Point mutations in an antibody Fv against the DNA translocase FtsK

Target, FtsK from Alcaligenaceae (possibly a single domain): MGDPDDEPYQLAVNVVLENKVASISAIQRHLAIGYNQAARHLERMERDGIVSAMEPNGHREILWANAPA

Starting Fv: VH: EVQLEESGPELVKPGASVKISCKASGYTSSIHIDNWLRQKPGQGLEWIGWVFTTVKGYNEKFKDKATLTADTSSSIVYMHLSSLTSDDNAVYFCTRVYFRPNKNYWGEGTLLTVSS VL: DILMTQTPLSLPVSLGDQASISCRSSQSVQSSTGINLLEWYLQKPGQSPTLLIYKASTRASGVPDRFSGSGSGTDFTLKISRVEAEDLGVYYCFQHRQLPPTFGAGTKLEVK

In silico complex, binder last:
């Protein structure tokens, strides 16, 4: 629900959108958080429609307003 | 229910700058992305850019015209438009996209008139 | 930039008719996992646009089931099964697969 303590998720979304990369390792590096927490953020981003489901190669596409340069 | 309140109409001279604001109210939940678009008289819609906190994306056409900022503590998004000409005459819309539920909100539009 | 071509540009109808609007993109708007990043909007006279359909075929909250979207890749269709007076206005398709996200030129739905 609209929880004002949603900052950890918001920071994870910042990492994904700013760096144009939707990976557990990128989130872990930038936020200094554990594997499971980073994975849960990406799973939520998938449910929220921000990233795609994981492809066979482990990659996820960023779905909102993104384009290759 | 979310409401987006844009700043009022602007009448400016060629060469001037303007800062249009968009204040969101009535909402306390999930993640969102804010956008700016414009619609020239009798024409369709052009996307200008989006902002999420400090992260931004711009239409290359507007990269040197528009600057987007956000004040997350007040729920206000700003668009600064510079070096205005009559080609910039349009209604400027802010939008907010929530992903769950998938819902888009639009401001009422800010009419910009560049005259003389 | 992805060019979005809508046809027809003007669509006169009688109330109660079915209406069909086409949108074609110059490049695929489908993601690598098969999601069509394509939306339909209605702008009624004097109003801001409102979202009707996202992901090509999913109705937004509160949108009547007489609106349906279909298509994939580069070819998309919006259908209105029985046009009502409140449906009149300009319809836009919109892609957000690639920056800049772009709109079609619009289709004006109007009474004959």
């Amino acid at each position: 629900m609209g929880d004002p303590d949603d900052e950890p998720y918001q920071l994870a979304v910042n990492v994904v959108l700013e760096n144009k990369v939707a990976s557990i390792s990128a989130i872990q590096r930038h936020l200094a958080i554990g594997y499971n927490q980073a994975a849960r953020h990406l799973e939520r981003m998938e449910r929220d429609g921000i990233v795609s489901a994981m492809e066979p190669n482990g990659h996820r596409e960023i779905l909102w307003a993104n384009a290759p340069a | 229910e979310v409401q987006l309140e844009e700043s009022g109409p602007e009448l400016v001279k060629p060469g001037a700058s303007v800062k249009i604001s968009c204040k969101a109210s009535g909402y306390t939940s999930s993640i969102h992305i804010d956008n700016w678009l414009r619609q020239k008289p009798g024409q369709g819609l052009e996307w200008i850019g989006w902002v999420f906190t400090t992260v931004k994306g711009y239409n290359e056409k507007f990269k040197d015209k528009a600057t987007l900022t956000a004040d997350t503590s007040s729920s206000i998004v700003y668009m600064h438009l510079s070096s205005l000409t009559s080609d910039d005459n349009a209604v400027y819309f802010c939008t907010r996209v929530y992903f769950r539920p998938n819902k888009n909100y639009w401001g009422e539009g800010t009419l910009l008139t560049v005259s003389s | 930039d992805i060019l979005m071509t809508q046809t027809p540009l003007s669509l006169p109808v009688s109330l109660g008719d079915q209406a069909s609007i086409s949108c074609r993109s110059s490049q695929s708007v489908q993601s690598s996992t098969g999601i069509n990043l394509l939306e339909w909007y209605l702008q009624k006279p004097g109003q801001s646009p409102t979202l009707l359909i996202y992901k090509a075929s999913t109705r937004a909250s509160g949108v009547p089931d007489r609106f349906s979207g279909s298509g994939s890749g580069t070819d998309f269709t919006l259908k209105i099964s029985r046009v009502e007076a409140e449906d009149l206005g300009v319809y836009y398709c919109f892609q957000h697969r690639q920056l800049p996200p772009t709109f079609g030129a619009g289709t004006k739905l109007e009474v004959k």

The site has a helical side, including target Tyr9, Gln10, Val13, Asn14 and Leu17, and a loop side, including Glu55, Glu61 and Leu63 to Ala67. The heavy chain (HC) covers the helix with CDR-H1 and CDR-H2 and reaches target Asp48 and Ile50 with CDR-H3. The light chain (LC) covers the loops, and both chains meet target Trp64. Numbering runs sequentially along each chain, without an antibody numbering scheme.

All structures and binding effects here are computed, and none is measured. Each mutant is built on the running best and compared with it.

1. With HC Ser29 to Asp and LC Ser31 to Arg, predicted affinity stays about where it was. In CDR-H1, Asp29 only grazes the target's N-terminal end, as the serine does. In CDR-L1, Arg31 turns a faint contact into packing on target Glu61 and Leu63, a salt bridge to Glu61 and a hydrogen bond to the Ile62 backbone. However, LC Arg97 loses its own bridge to Glu61, so one arginine may simply be replacing another. The starting design remains the running best.

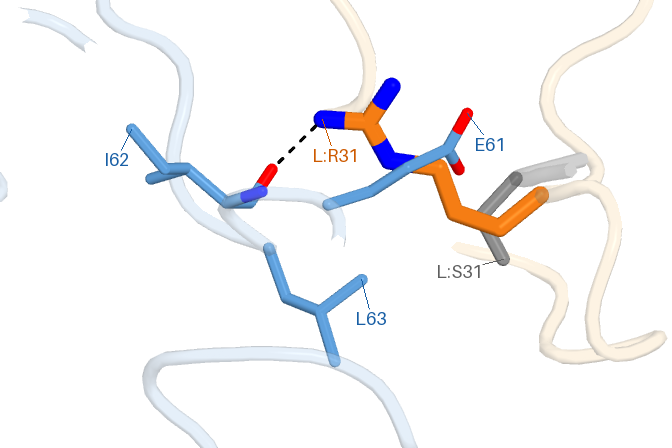
LC Ser31 to Arg beside target Glu61, Ile62 and Leu63, with the old side chain gray, the new one orange and target residues blue. In every panel, a dashed line is a polar contact in that particular model; some don't hold up in repeat predictions, and the text doesn't count them.

2. The mutant HC Asn102 to Tyr gives a large predicted gain in affinity. The CDR-H3 asparagine has no steady target contact, and the tyrosine just brushes target Trp64. That is too little to explain the size of the gain, though an aromatic ring could help shape the loop around the tryptophan. This becomes the running best.

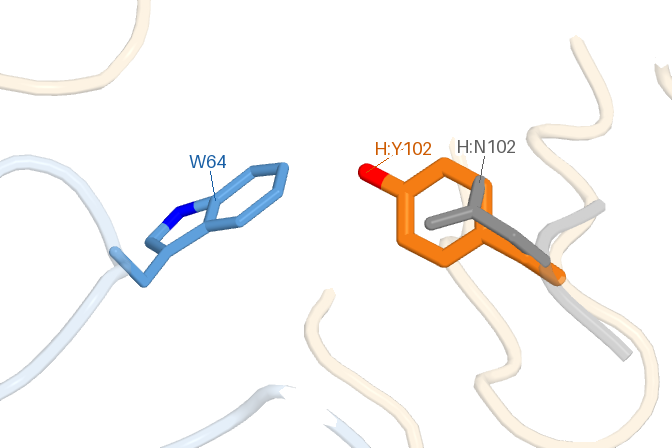
HC Asn102 to Tyr near target Trp64.

3. In the computational screen, HC Phe52 to Leu with LC Ser31 to Gly is predicted to weaken binding. Phe52 in CDR-H2 lies across target Gln10, Val13, Asn14 and Leu17, while the smaller leucine loses Gln10 and only skims the rest. Gly31 gives up a marginal contact with target Leu63. Reduced coverage of the helix looks the likelier cause, but this pair cannot separate the mutations. Neither is kept.

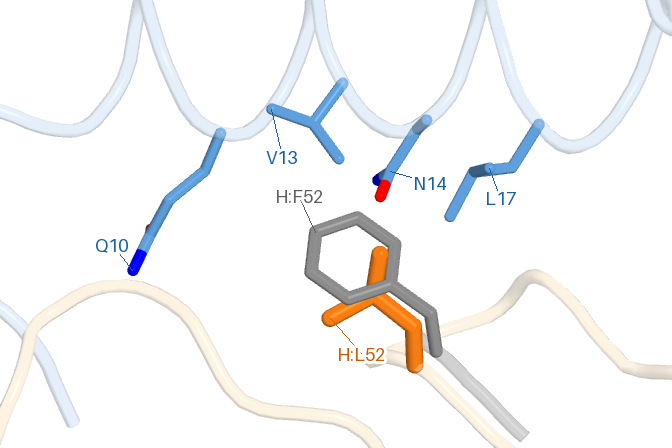
HC Phe52 to Leu against target Gln10, Val13, Asn14 and Leu17.

4. Combining HC Phe99 to Ile and HC Arg100 to Phe is expected to weaken binding severely. In the running best, Phe99 packs against target Asp48 and Ile50, and Arg100 forms a salt bridge with Asp48 while sitting near the like-charged Arg47. The mutant cannot be placed reliably on the target, so there are no new contacts to interpret. Changing ring packing and charge together may be too much for this part of CDR-H3, and both mutations are dropped.

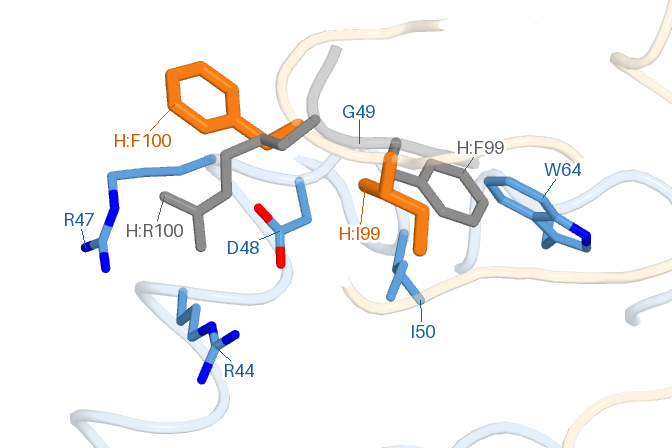
HC Phe99 to Ile and HC Arg100 to Phe, with target Arg44, Arg47, Asp48, Ile50 and Trp64.

5. With HC Arg100 to Ser and HC Tyr102 to Ser, modelled affinity falls. Ser100 trades the salt bridge to target Asp48 for a hydrogen bond and removes the positive charge near Arg47. Ser102 has no steady contact where the tyrosine brushes target Trp64. Since introducing that tyrosine helps so much in mutant 2, its removal is a reasonable suspect. The running best is unchanged.

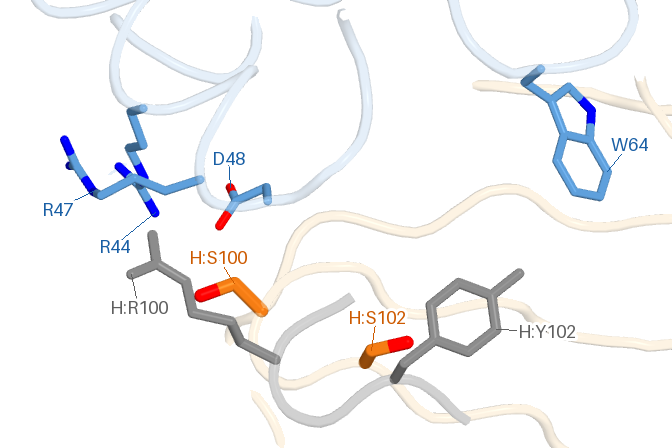
HC Arg100 to Ser and HC Tyr102 to Ser, with target Arg44, Arg47, Asp48 and Trp64.

6. The pair LC Thr33 to Ile and LC Pro101 to Val brings a predicted loss of affinity. Ile33 in CDR-L1 packs on target Ser52 just as the threonine does. In CDR-L3, proline sits against target Ala65, which valine hardly reaches. Proline also restricts the backbone, so its replacement may loosen the loop, although neither mutation is tested alone. Both are discarded.

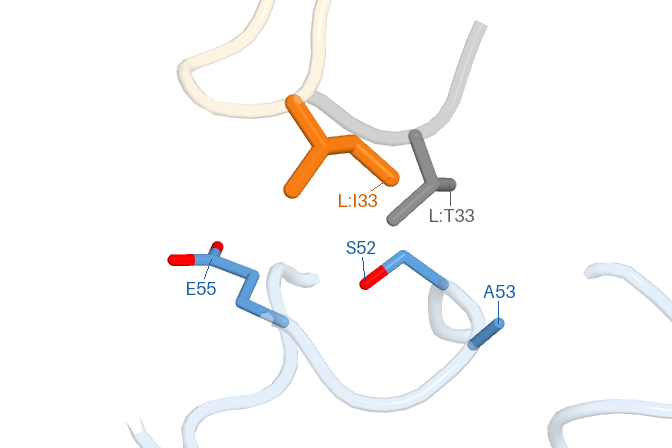
LC Thr33 to Ile near target Ser52, Ala53 and Glu55.

7. The computation has LC Ser31 to Asp weakening binding sharply. Serine lightly touches target Glu61 and Leu63, and aspartate holds no steady contact. Elsewhere, LC Ser32 loses its backbone hydrogen bond to Glu61, LC Thr33 leaves target Ser52, and HC Arg100 loses its bridge to Asp48. A carboxylate next to Glu61 plausibly repels it and shifts the whole pose. Ser31 stays.

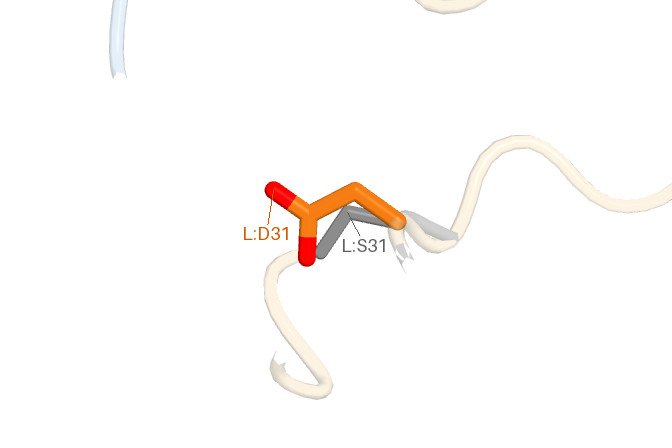
LC Ser31 to Asp, with the old binder laid onto the new pose and no target residue close enough to draw.

8. LC Arg97 to Asp is predicted to weaken binding. This CDR-L3 arginine makes a salt bridge with target Glu61 and a backbone-to-backbone hydrogen bond with Asn66. Aspartate keeps only a slight touch on Asn66. The loss could come from the missing bonds, from placing another acid near Glu61, or from both. The mutation is not kept.

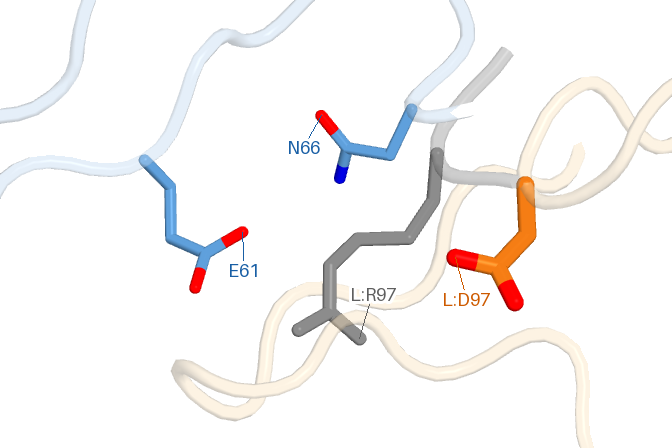
LC Arg97 to Asp, with target Glu61 and Asn66.

9. With HC Ile31 to Val and HC Gly57 to Ala, predicted affinity rises. Val31 in CDR-H1 retains the isoleucine's packing on target Tyr9 and Gln10 and adds Val13, perhaps because the shorter side chain seats better on the helix. In CDR-H2, Ala57 grazes target Ala65 and Asn66 where glycine has no steady contact, and HC Trp50 now packs on Asn66. Either mutation could be responsible, and both enter the running best.

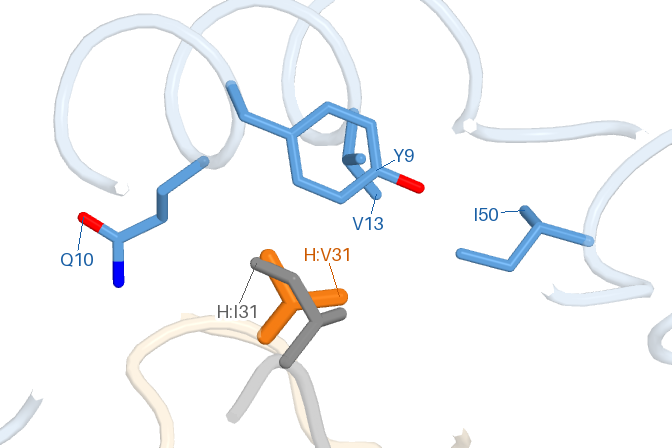
HC Ile31 to Val among target Tyr9, Gln10, Val13 and Ile50.

10. The single mutant HC Phe52 to Leu shows a predicted drop in affinity. Of the phenylalanine's packing on target Gln10, Val13, Asn14 and Leu17, leucine retains only Asn14. This isolates the mutation from mutant 3 and suggests that hydrophobicity alone is not enough: a broad, flat ring can span neighbouring turns of the helix. Phe52 stays.

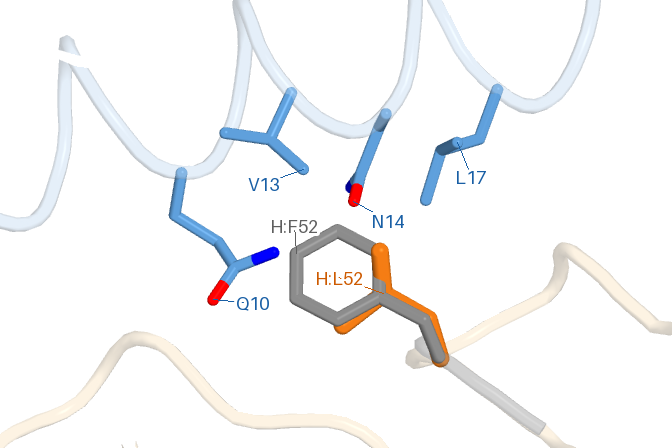
HC Phe52 to Leu beside target Gln10, Val13, Asn14 and Leu17.

11. In the screen, HC Ile33 to Leu with HC Arg100 to Ser is predicted to strengthen binding. Leu33 in CDR-H1 packs on target Trp64, as isoleucine does, while Ser100 gives up the salt bridge and only grazes Asp48. LC Leu99 gains a backbone hydrogen bond with target Ala67, but HC Val31 loses Val13 and HC Trp50 loses Asn66. The contacts do not settle the cause; leucine may fit the tryptophan better, or serine may sit more comfortably near the target's arginines. The bridge is dispensable here, which points further toward loss of Tyr102 as the problem in mutant 5. Both mutations are carried forward.

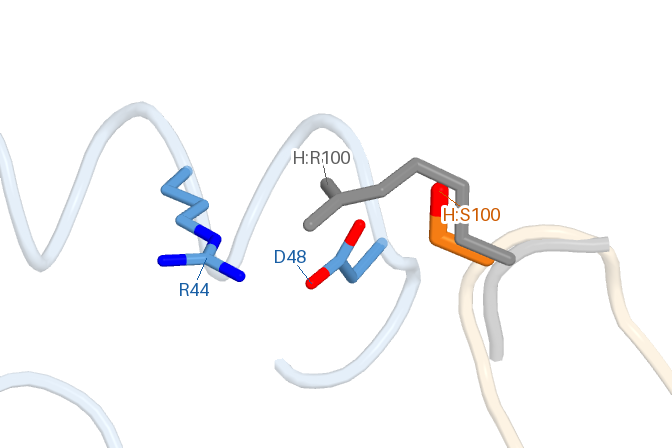
HC Arg100 to Ser near target Arg44 and Asp48.

12. LC Ser32 to Lys has essentially no predicted effect on binding. The CDR-L1 serine hydrogen bonds to target Glu55 and Glu61. Lysine keeps the backbone bond to Glu61 and packs on Glu55, but forms no salt bridge. An acidic neighbourhood apparently does not guarantee a reward for positive charge, and the running best keeps serine.

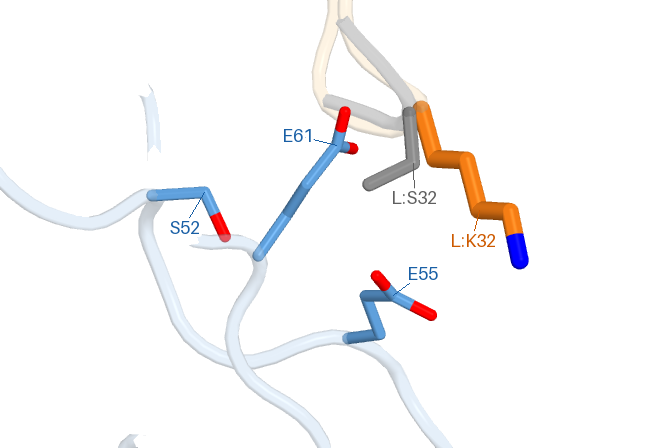
LC Ser32 to Lys, with target Ser52, Glu55 and Glu61.

13. With HC Phe52 to Ile and HC Ser100 to Asn, computed affinity falls. Isoleucine packs only on target Leu17, giving up Gln10, Val13 and Asn14. Asn100 grazes target Asp48 much as serine does. Given the leucine result, loss of the ring is the more likely cause, and neither mutation is kept.

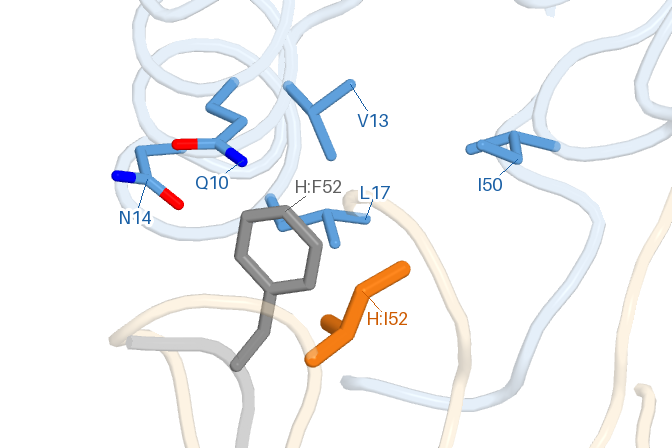
HC Phe52 to Ile against target Gln10, Val13, Asn14, Leu17 and Ile50.

14. The mutant HC Thr54 to Ser comes out about level in predicted affinity. The CDR-H2 threonine hydrogen bonds to target Asn14, whereas serine makes only slight contact. That bond seems to matter little, possibly because neighbouring HC residues also engage Asn14. Thr54 stays.

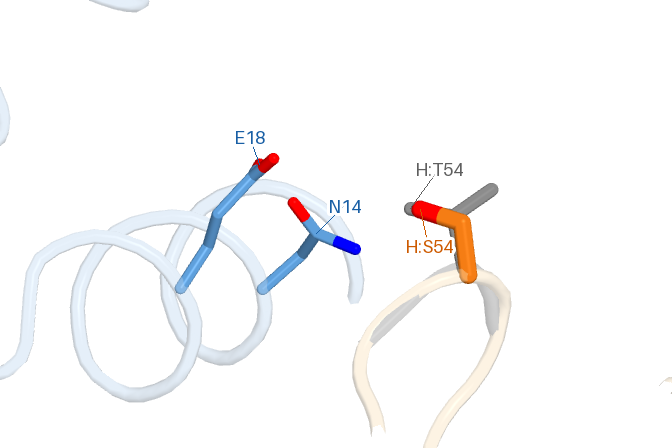
HC Thr54 to Ser near target Asn14 and Glu18.

15. The screen predicts that LC Ile35 to Gln leaves binding about the same. Isoleucine in CDR-L1 only skims target Leu63, and glutamine adds equally faint contacts with Ser52 and Ala53. Tolerance of a polar replacement suggests a position at the rim of the interface. The running best is unchanged.

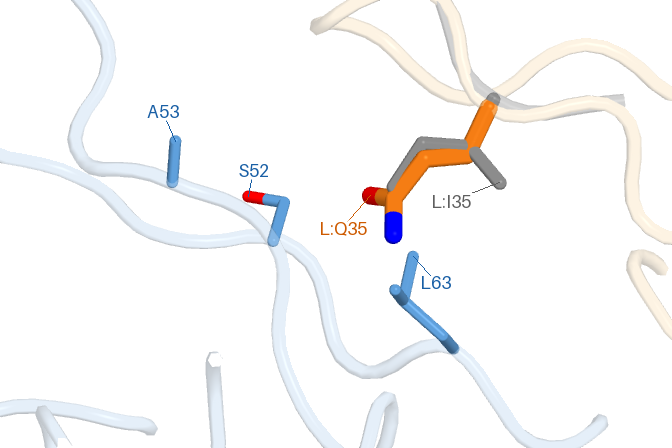
LC Ile35 to Gln beside target Ser52, Ala53 and Leu63.

16. HC Thr28 to Ser is expected to make little difference to binding. This CDR-H1 residue grazes target Gly2 and Asp3 as threonine, and Met1 and Gly2 as serine. Removing a methyl group beside a probably mobile chain end should cost little. The mutation is not adopted.

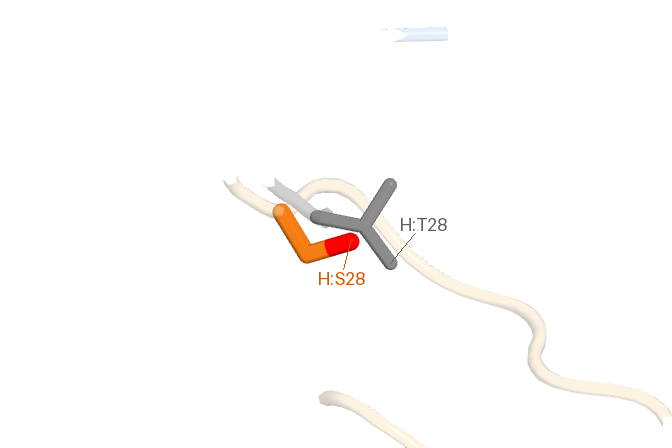
HC Thr28 to Ser, with no target residue close enough to draw.

17. With HC Val55 to Trp and LC Ser31 to Lys, predicted affinity falls steeply. Valine in CDR-H2 packs on target Asn14, Leu17 and Glu18; tryptophan keeps the latter two and makes a backbone hydrogen bond to Asn14. Lys31 goes beyond serine's light touch, packing on target Glu61 and Leu63 and bonding to the Ile62 backbone. However, HC Trp50 shifts from Leu17 toward Trp64 and Ala65, and both it and LC His96 lose hydrogen bonds to the target backbone. Since Arg31 is tolerated in mutant 1, crowding by the new tryptophan is the likelier, though unproven, cause. Both mutations are dropped.

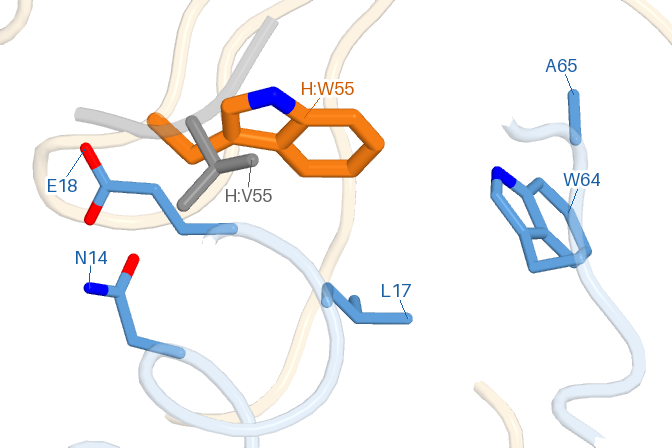
HC Val55 to Trp, with target Asn14, Leu17, Glu18, Trp64 and Ala65.

18. The mutant LC Arg97 to Gly roughly matches the running best in predicted affinity. The salt bridge to target Glu61 disappears, and glycine only brushes Ala65. The bridge therefore seems to contribute little overall, and the loss in mutant 8 more likely reflects aspartate's negative charge than arginine's absence. Arg97 is retained.

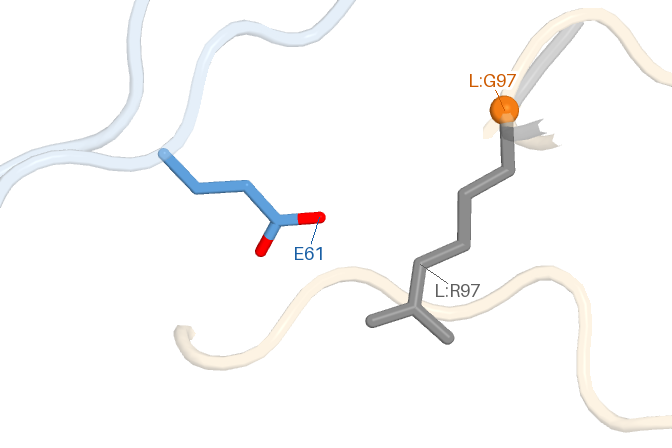
LC Arg97 to Gly near target Glu61.

The overall best is mutant 11, which carries HC Ile31 to Val, Ile33 to Leu, Gly57 to Ala, Arg100 to Ser and Asn102 to Tyr, with the LC unchanged. Its modelled interface is confident, and it is predicted to bind far better than the starting design.

Final Fv: VH: EVQLEESGPELVKPGASVKISCKASGYTSSVHLDNWLRQKPGQGLEWIGWVFTTVKAYNEKFKDKATLTADTSSSIVYMHLSSLTSDDNAVYFCTRVYFSPYKNYWGEGTLLTVSS VL: DILMTQTPLSLPVSLGDQASISCRSSQSVQSSTGINLLEWYLQKPGQSPTLLIYKASTRASGVPDRFSGSGSGTDFTLKISRVEAEDLGVYYCFQHRQLPPTFGAGTKLEVK

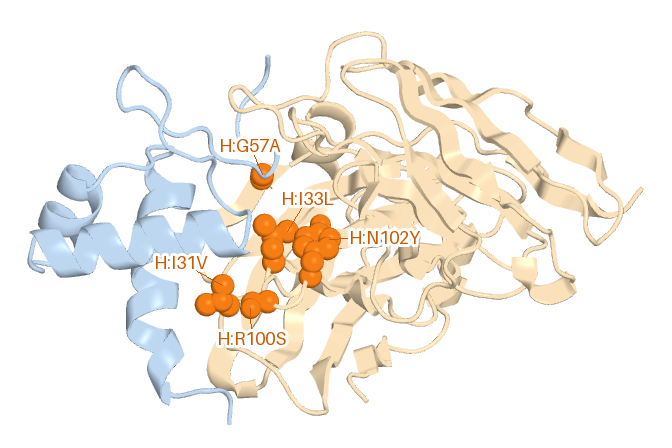
The whole final complex, with the target pale blue, the binder pale orange and side chains that differ from the start as orange spheres.

On the target's helix, the predictions favor an aromatic ring at HC position 52, flanked by compact hydrophobic residues at HC 31 and 55. Around target Trp64, they favor Tyr at HC 102, the clearest single gain, in a setting of HC Leu33, Val97 and Phe99 and LC His96. HC Ala57 and Ser100 belong to favorable pairs, but their individual value is unknown. Along the target's loops, the favored design uses small polar residues in CDR-L1, plus backbone hydrogen bonds and Pro101 packing from CDR-L3.

The predictions disfavor acids at LC 31 or 97 near target Glu61, aliphatic replacements for HC Phe52, changing HC Phe99 and Arg100 together to Ile and Phe, and probably a bulky residue at HC 55. Adding positive charge to CDR-L1 brings no predicted gain, and the salt bridges to target Asp48 and Glu61 both appear expendable. Close-fitting packing, with no negative charge facing Glu61, is what the models favor most.